How can a binder grip a surface where greasy side chains lie among charged and polar ones? Burying nonpolar atoms pays, but any polar group stripped of water needs a new partner. That is the problem posed by this site on a WYL domain-containing protein from Staphylococcus aureus, and the binder here is a nanobody. Nothing is measured in a lab: every structure and outcome is computed.

Target: MHLQELESKFIKKMYIDPLLSTNRIFEKLKMTIKLRVHESIVERLLDFCDYDSFRQENNRYYVVDFPFIDNSYYFGLILSFGDKCEVIEPTEIRNKMKQTIKKMADNYK

Starting nanobody: QVQLQESGGGLVQAGGSLRLSCAASGNSLSIGIMGWYRQAPGKEREFVAAILSVGITEYADSVKGRFTISRDNAKNTVYLQMNSLKPEDTAVYYCASDFSYYWGQGTQVTVSS

Predicted starting complex, target first:
Amino acid sequence: MHLQELESKFIKKMYIDPLLSTNRIFEKLKMTIKLRVHESIVERLLDFCDYDSFRQENNRYYVVDFPFIDNSYYFGLILSFGDKCEVIEPTEIRNKMKQTIKKMADNYK
Amino acid sequence: QVQLQESGGGLVQAGGSLRLSCAASGNSLSIGIMGWYRQAPGKEREFVAAILSVGITEYADSVKGRFTISRDNAKNTVYLQMNSLKPEDTAVYYCASDFSYYWGQGTQVTVSS
Repeated sequence: MHLQELESKFIKKMYIDPLLSTNRIFEKLKMTIKLRVHESIVERLLDFCDYDSFRQENNRYYVVDFPFIDNSYYFGLILSFGDKCEVIEPTEIRNKMKQTIKKMADNYK
Repeated sequence: QVQLQESGGGLVQAGGSLRLSCAASGNSLSIGIMGWYRQAPGKEREFVAAILSVGITEYADSVKGRFTISRDNAKNTVYLQMNSLKPEDTAVYYCASDFSYYWGQGTQVTVSS
């Protein structure tokens, strides 16, 4: 298998399921989560949503309605923002993130 | 690394019911979206139902109204209640996690007329 083919296959598994990607089902599984983000990462988030999705909370922070799928890729993306990003809602996603971060912190004791 | 274990398949008469279970273990970030797929002999694997950790569900049109997907987040287990079964539902049913990135071994459901 050519290296480009391997990379393409891997990327597809990280983002969407080919069996679901041609179905209306994928679009129905998309959701929106509420994030609190530091201004320093706003430009990066604009790769995923419009500036109209952002509402300024204070001088340094925005609240954003962010497109999300309940899978490993999107959780990984949120984690990549480090302490500059907090999941506010829904409670289920916030709690899953919180539990994951606790386990990660334990790895560094 | 996710392990998926299906159970509950079997032989049933048309009009009957079965309840499938799938227990998942491993990376919790990969056990967000869970679902069921099925493959009938000579056909390609097809989507049946999916459920998010927040409880949002979706179904294939062919099973809507007859099948119900549910989950117990504490046990990382997803269920498929299959009612009003038809011979056309005969297939190997596969549990999947993180869309179709992880698969179980499958469980046979056979619906006789």

Numbering runs sequentially along each chain, not by an antibody scheme. Residues belong to the nanobody unless marked as the target's. Each variant is made from, and compared with, the template, the best design so far. The first template is the starting nanobody, which has no reliable modelled pose.

What does S53→N do in CDR2?

Prediction: The modelled interface deteriorates. Neither design settles into a dependable pose, so contacts cannot say why.

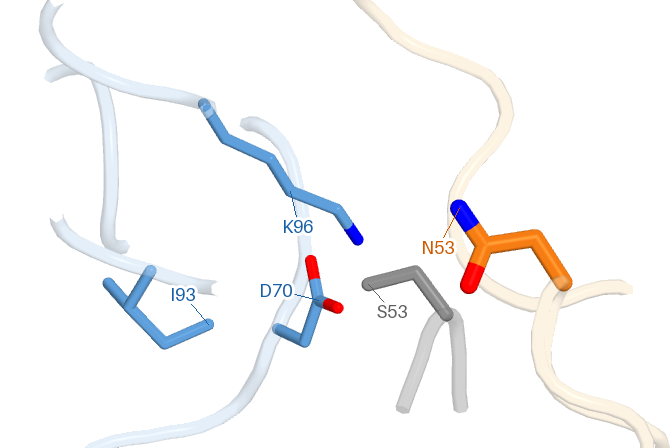
S53→N near target D70, I93 and K96, with the old side chain gray, the new one orange and target residues blue. Each close-up shows one of several predicted models, with close polar atoms joined by dashes; the text goes by what most predictions agree on, which may be fewer bonds.

How does L29→E + I33→F fare in CDR1?

Prediction: Computed binding goes down. The pair adds a charge and an aromatic ring, but with the pose still uncertain, neither can be singled out.

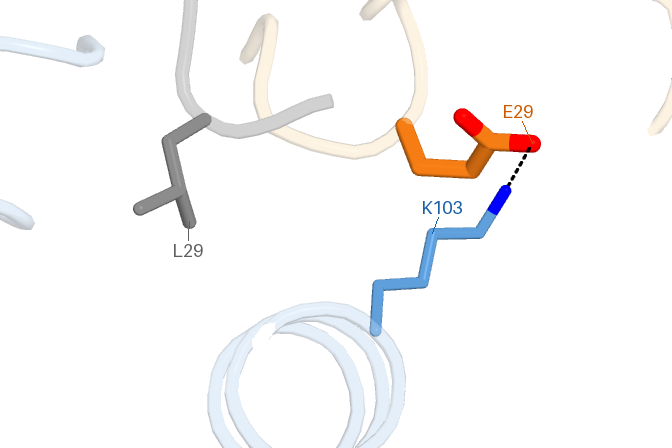
L29→E near target K103, with the old binder overlaid on the new pose.

What about S28→D + G32→S in CDR1, together with D98→S in CDR3?

Prediction: The combination is computed to be unfavorable. Again there is no trustworthy pose to interpret, and the starting nanobody remains the template.

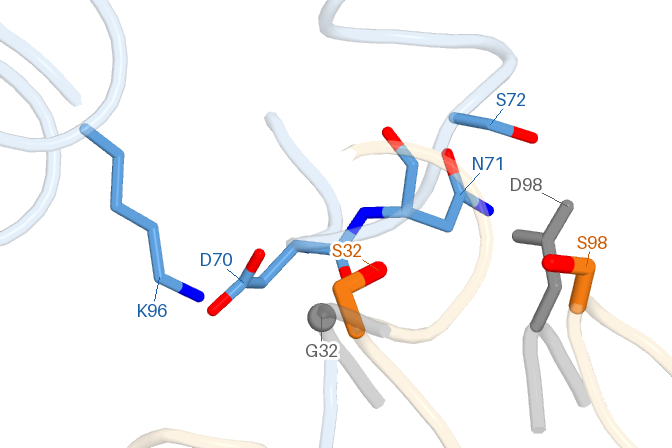
G32→S + D98→S near target D70, N71, S72 and K96.

What follows from L52→N in CDR2?

Prediction: The modelled interaction gets much stronger. A well-defined pose appears, with N52 hydrogen-bonding to the backbone of target L29. Leucine's side chain cannot make that bond, so the amide plausibly fixes the loop in place. This variant becomes the template.

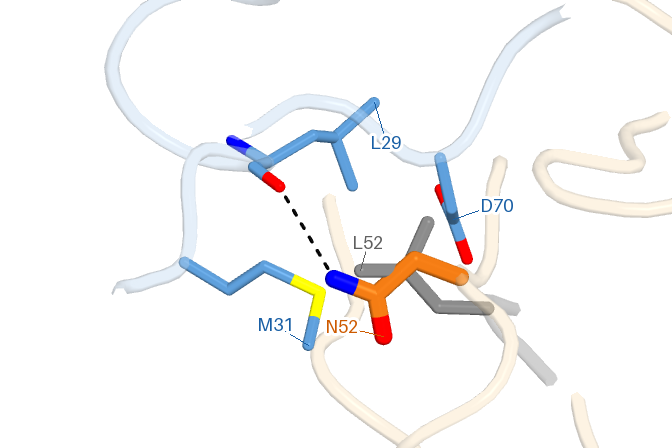
L52→N near target L29, M31 and D70.

How does CDR3 take S100→R?

Prediction: Computed binding stays about level. Serine touches and hydrogen-bonds to target D17, whereas arginine finds no lasting partner despite its complementary charge. The serine contact appears dispensable, and the template is unchanged.

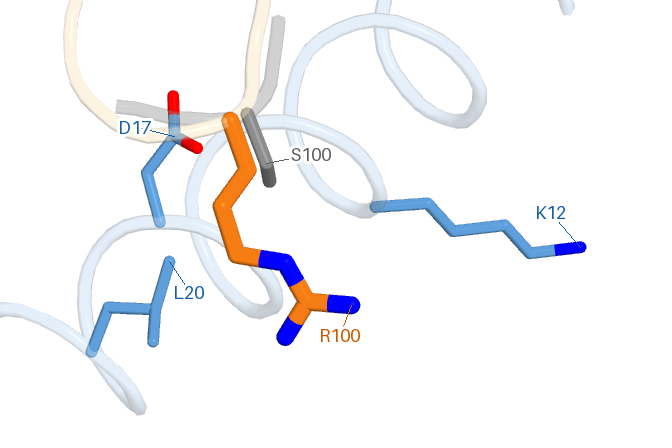
S100→R near target K12, D17 and L20.

What comes of S53→V + V54→L in CDR2?

Prediction: The modelled interface improves. V53 gives up serine's side-chain hydrogen bond to target D70, keeps the backbone one, and rests against target D70 and E92. L54 meets the same target M31, P90 and E92 as valine did. Elsewhere, S28 gains a hydrogen bond to target K96, while N52 and D98 pack against target M31 and S72, respectively. Extra nonpolar bulk may seat the loop more snugly, though neither edit is tested alone. Both are carried forward.

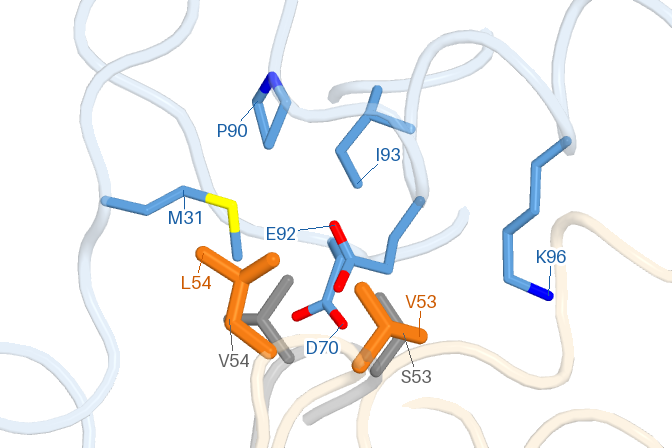
S53→V + V54→L near target M31, D70, P90 and E92.

What happens with L29→T + N52→R?

Prediction: The modelled interaction gets far weaker, and no reliable pose survives. The edits remove both the leucine lying against target F75, K96 and T100 and the asparagine bonded to the target backbone. Either loss could be responsible.

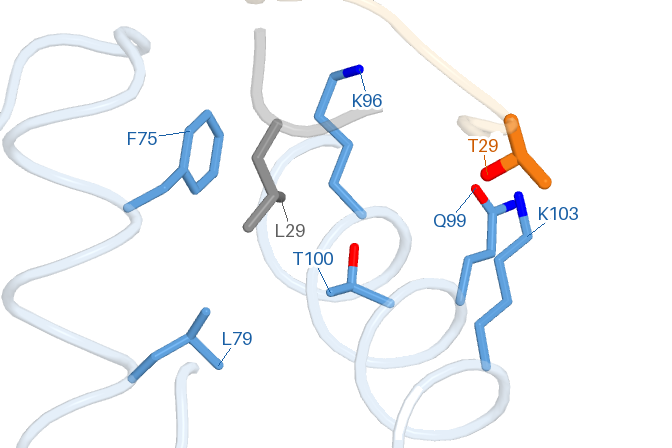
L29→T overlaid on the earlier pose, near target F75, K96 and T100.

Does F99→L matter in CDR3?

Prediction: The modelled interface is essentially as good as before. Phenylalanine packs against target F26, I69 and N71, while leucine only grazes target I25 and N71. The ring therefore seems inessential, but the template keeps it.

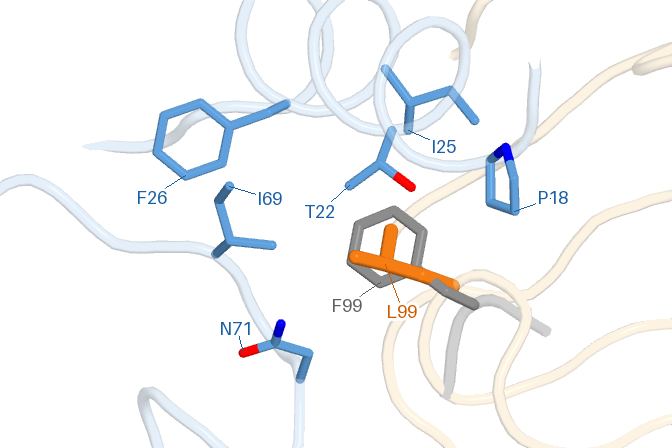
F99→L near target I25, F26, I69 and N71.

What does L29→E do by itself?

Prediction: It is predicted to impair binding. The side chain leaves target F75, K96 and T100 for target Q99, and the pose shifts. The backbones of S28 and I31 lose their hydrogen bonds to target K96, although S30 gains one. A carboxylate is probably a poor substitute for leucine beside an aromatic ring, even with lysine nearby.

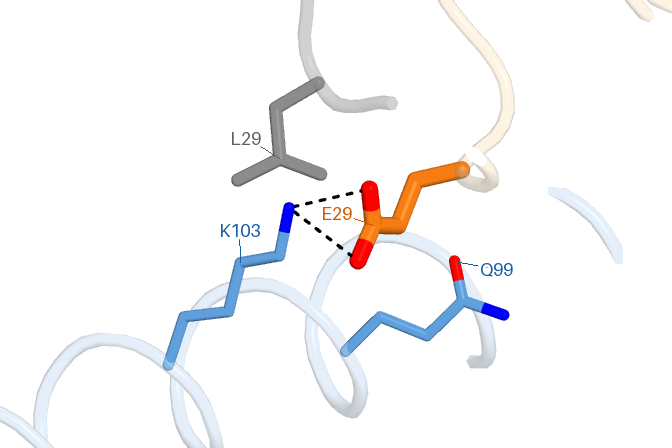
L29→E near target Q99 and K103, with the old binder overlaid on the new pose.

And L29→Y + T57→F?

Prediction: Computed binding drops. Tyrosine retains only target T100 among leucine's partners, and S28 loses both hydrogen bonds to target K96. F57, like threonine, merely brushes target K28 and L29. A poor fit for tyrosine is the likelier cause, but the edits are not separated.

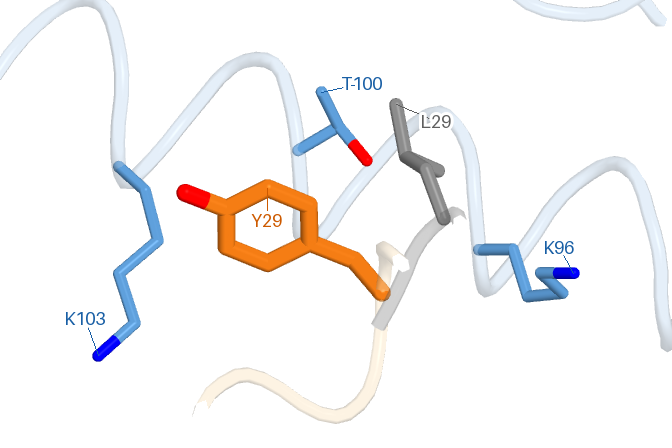
L29→Y near target K96, T100 and K103, with the old binder overlaid on the new pose.

How does I56→N + F99→L + S100→P turn out?

Prediction: The trio is computed to be favorable. Position 56 in CDR2 stays at the fringe, and in this pose neither S100 nor P100 holds a target contact. L99 keeps only target F26, which I33 now also reaches, while E58 loses target I25. Proline might stiffen CDR3, and asparagine might suit an exposed spot, but the contacts do not clearly explain the gain. All three edits enter the template.

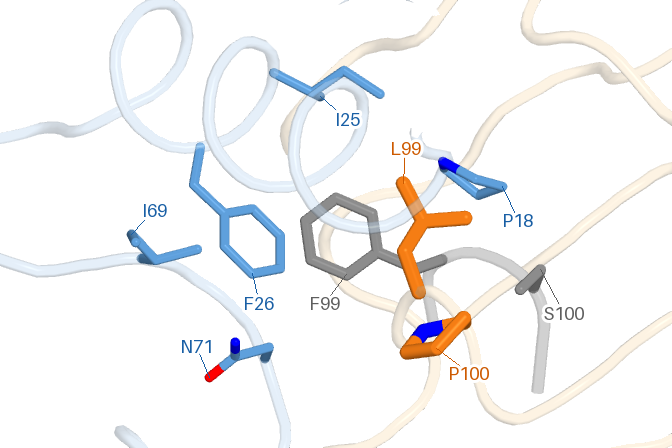
F99→L + S100→P near target I25, F26, I69 and N71.

What is the effect of I31→V + T57→S + D98→E?

Prediction: The modelled interface deteriorates sharply. E98 preserves aspartate's hydrogen bonds to target S72, and position 57 remains marginal. However, V31 lacks I31's backbone bond to target K96, S28 loses its side-chain bond to that lysine, and I33 loses packing and a hydrogen bond with target D70. CDR1 seems to loosen, though no single edit can be blamed.

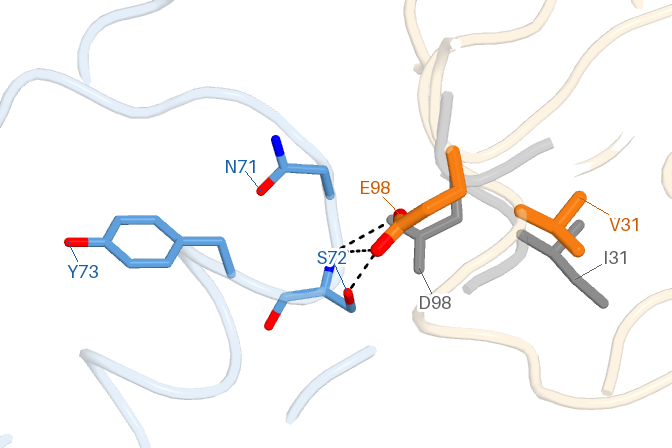
D98→E + I31→V near target N71, S72 and Y73.

What does swapping isomers, I51→L, do in CDR2?

Prediction: The modelled interaction weakens. Both residues make only glancing contact with target L29, yet S28 loses its side-chain bond to target K96, and I33 stops packing against target D70. The effect looks indirect, perhaps because isoleucine's branching helps support the loops.

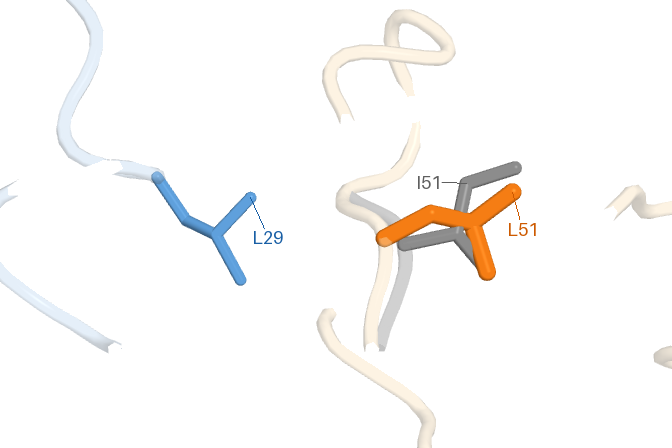
I51→L near target L29.

How does L29→T fare alone?

Prediction: Computed binding falls steeply. Threonine trades target F75 and T100 for target Q99, the pose moves, and S28 and I31 lose their hydrogen bonds to target K96. A new salt bridge from E58 to target K28 does not compensate. Together with the glutamate and tyrosine variants, this suggests that leucine's reach and nonpolar shape hold CDR1 in register.

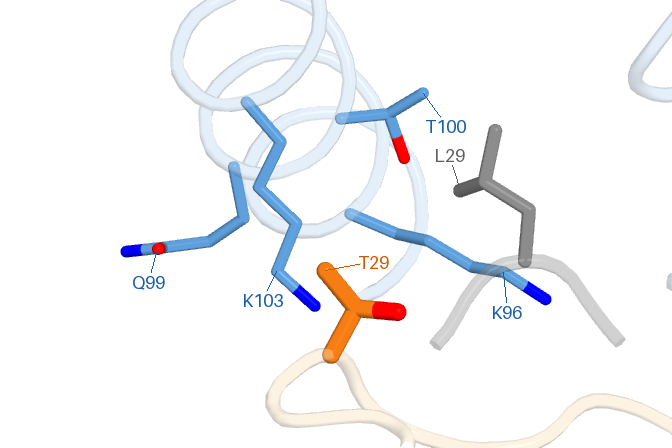
L29→T near target K96, Q99 and T100, with the old binder overlaid on the new pose.

What results from I33→Y + L99→V?

Prediction: The pair is predicted to impair binding. Y33 keeps the backbone bonds to target D70 and adds target I69 and N71, but loses target F26. The shorter V99 has no steady partner. Both edits thus give up the same target ring, which may outweigh the added contacts.

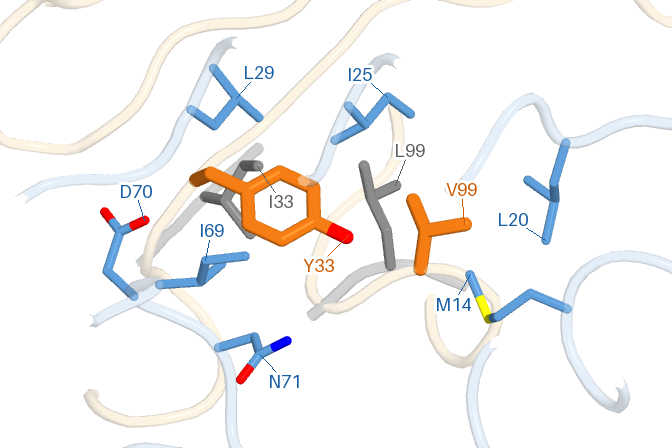
I33→Y + L99→V near target L29, I69, D70 and N71.

What about N52→F + T57→W + L99→I?

Prediction: The modelled interaction becomes much weaker, leaving no credible pose. Phenylalanine cannot supply N52's hydrogen bond, a plausible cause, although the bulky tryptophan or the change at 99, which contacts target F26 in the template, may contribute.

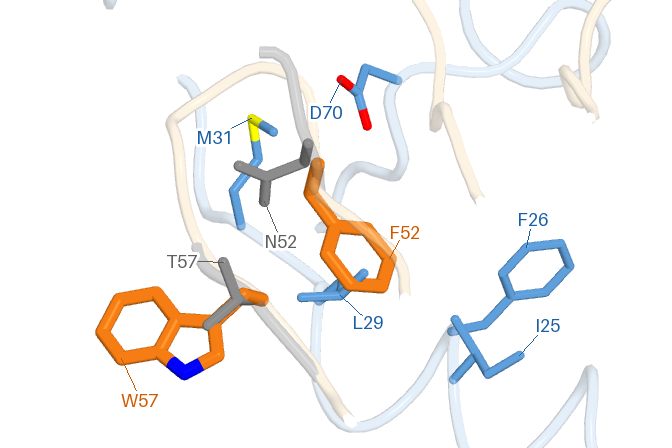
N52→F + T57→W overlaid on the earlier pose, near target F26, L29 and M31.

Where does N52→P + L99→F lead?

Prediction: It is computed to be strongly unfavorable. Proline loses the bond to the backbone of target L29 and the packing on target M31. The pose shifts, F99 moves to target L29 and N71, and I33 loses target F26. Since phenylalanine and leucine performed alike at 99 earlier, proline is the main suspect.

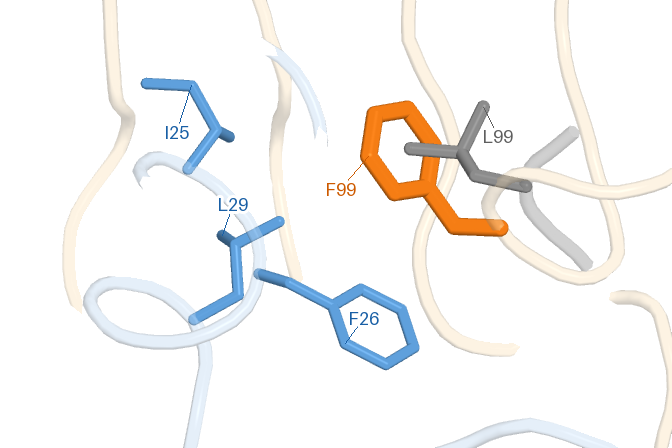
L99→F near target I25, F26 and L29.

The best design overall carries L52→N + S53→V + V54→L + I56→N + F99→L + S100→P. It has a confident modelled interface and is predicted to bind far better than the starting nanobody.

Final nanobody: QVQLQESGGGLVQAGGSLRLSCAASGNSLSIGIMGWYRQAPGKEREFVAAINVLGNTEYADSVKGRFTISRDNAKNTVYLQMNSLKPEDTAVYYCASDLPYYWGQGTQVTVSS

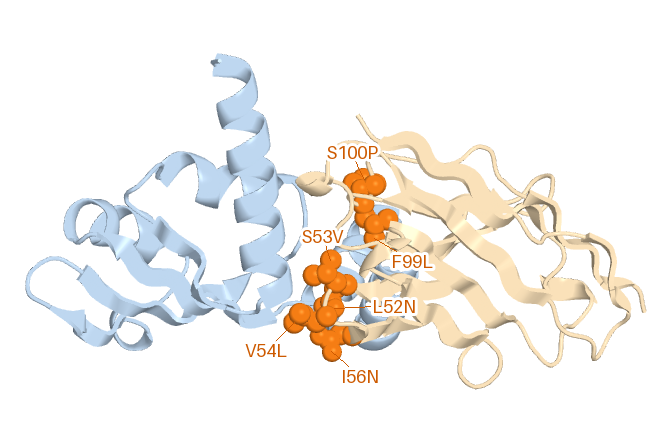
The final complex, with the target pale blue, the nanobody pale orange and side chains differing from the start as orange spheres.

For this target, the predictions favor two anchors: asparagine at 52, bonded to the backbone of target L29, and leucine at 29, against target F75 and T100. Around them, S28 and the I31 backbone hydrogen-bond to target K96, the backbones of I33 and V53 to target D70, and D98 to target S72. Medium-sized aliphatic side chains suit the rest, with I33 and L99 on target F26 and L54 on target M31, P90 and E92. Framework F47 adds packing on target I25, and E58 on target K28 and L29.

Position 99 tolerates phenylalanine or leucine, and position 100 needs no direct contact. The predictions argue against replacing N52, putting short polar, charged or bulky residues at 29, or disturbing CDR1's hydrogen bonds, which even a conservative edit at 51 can do.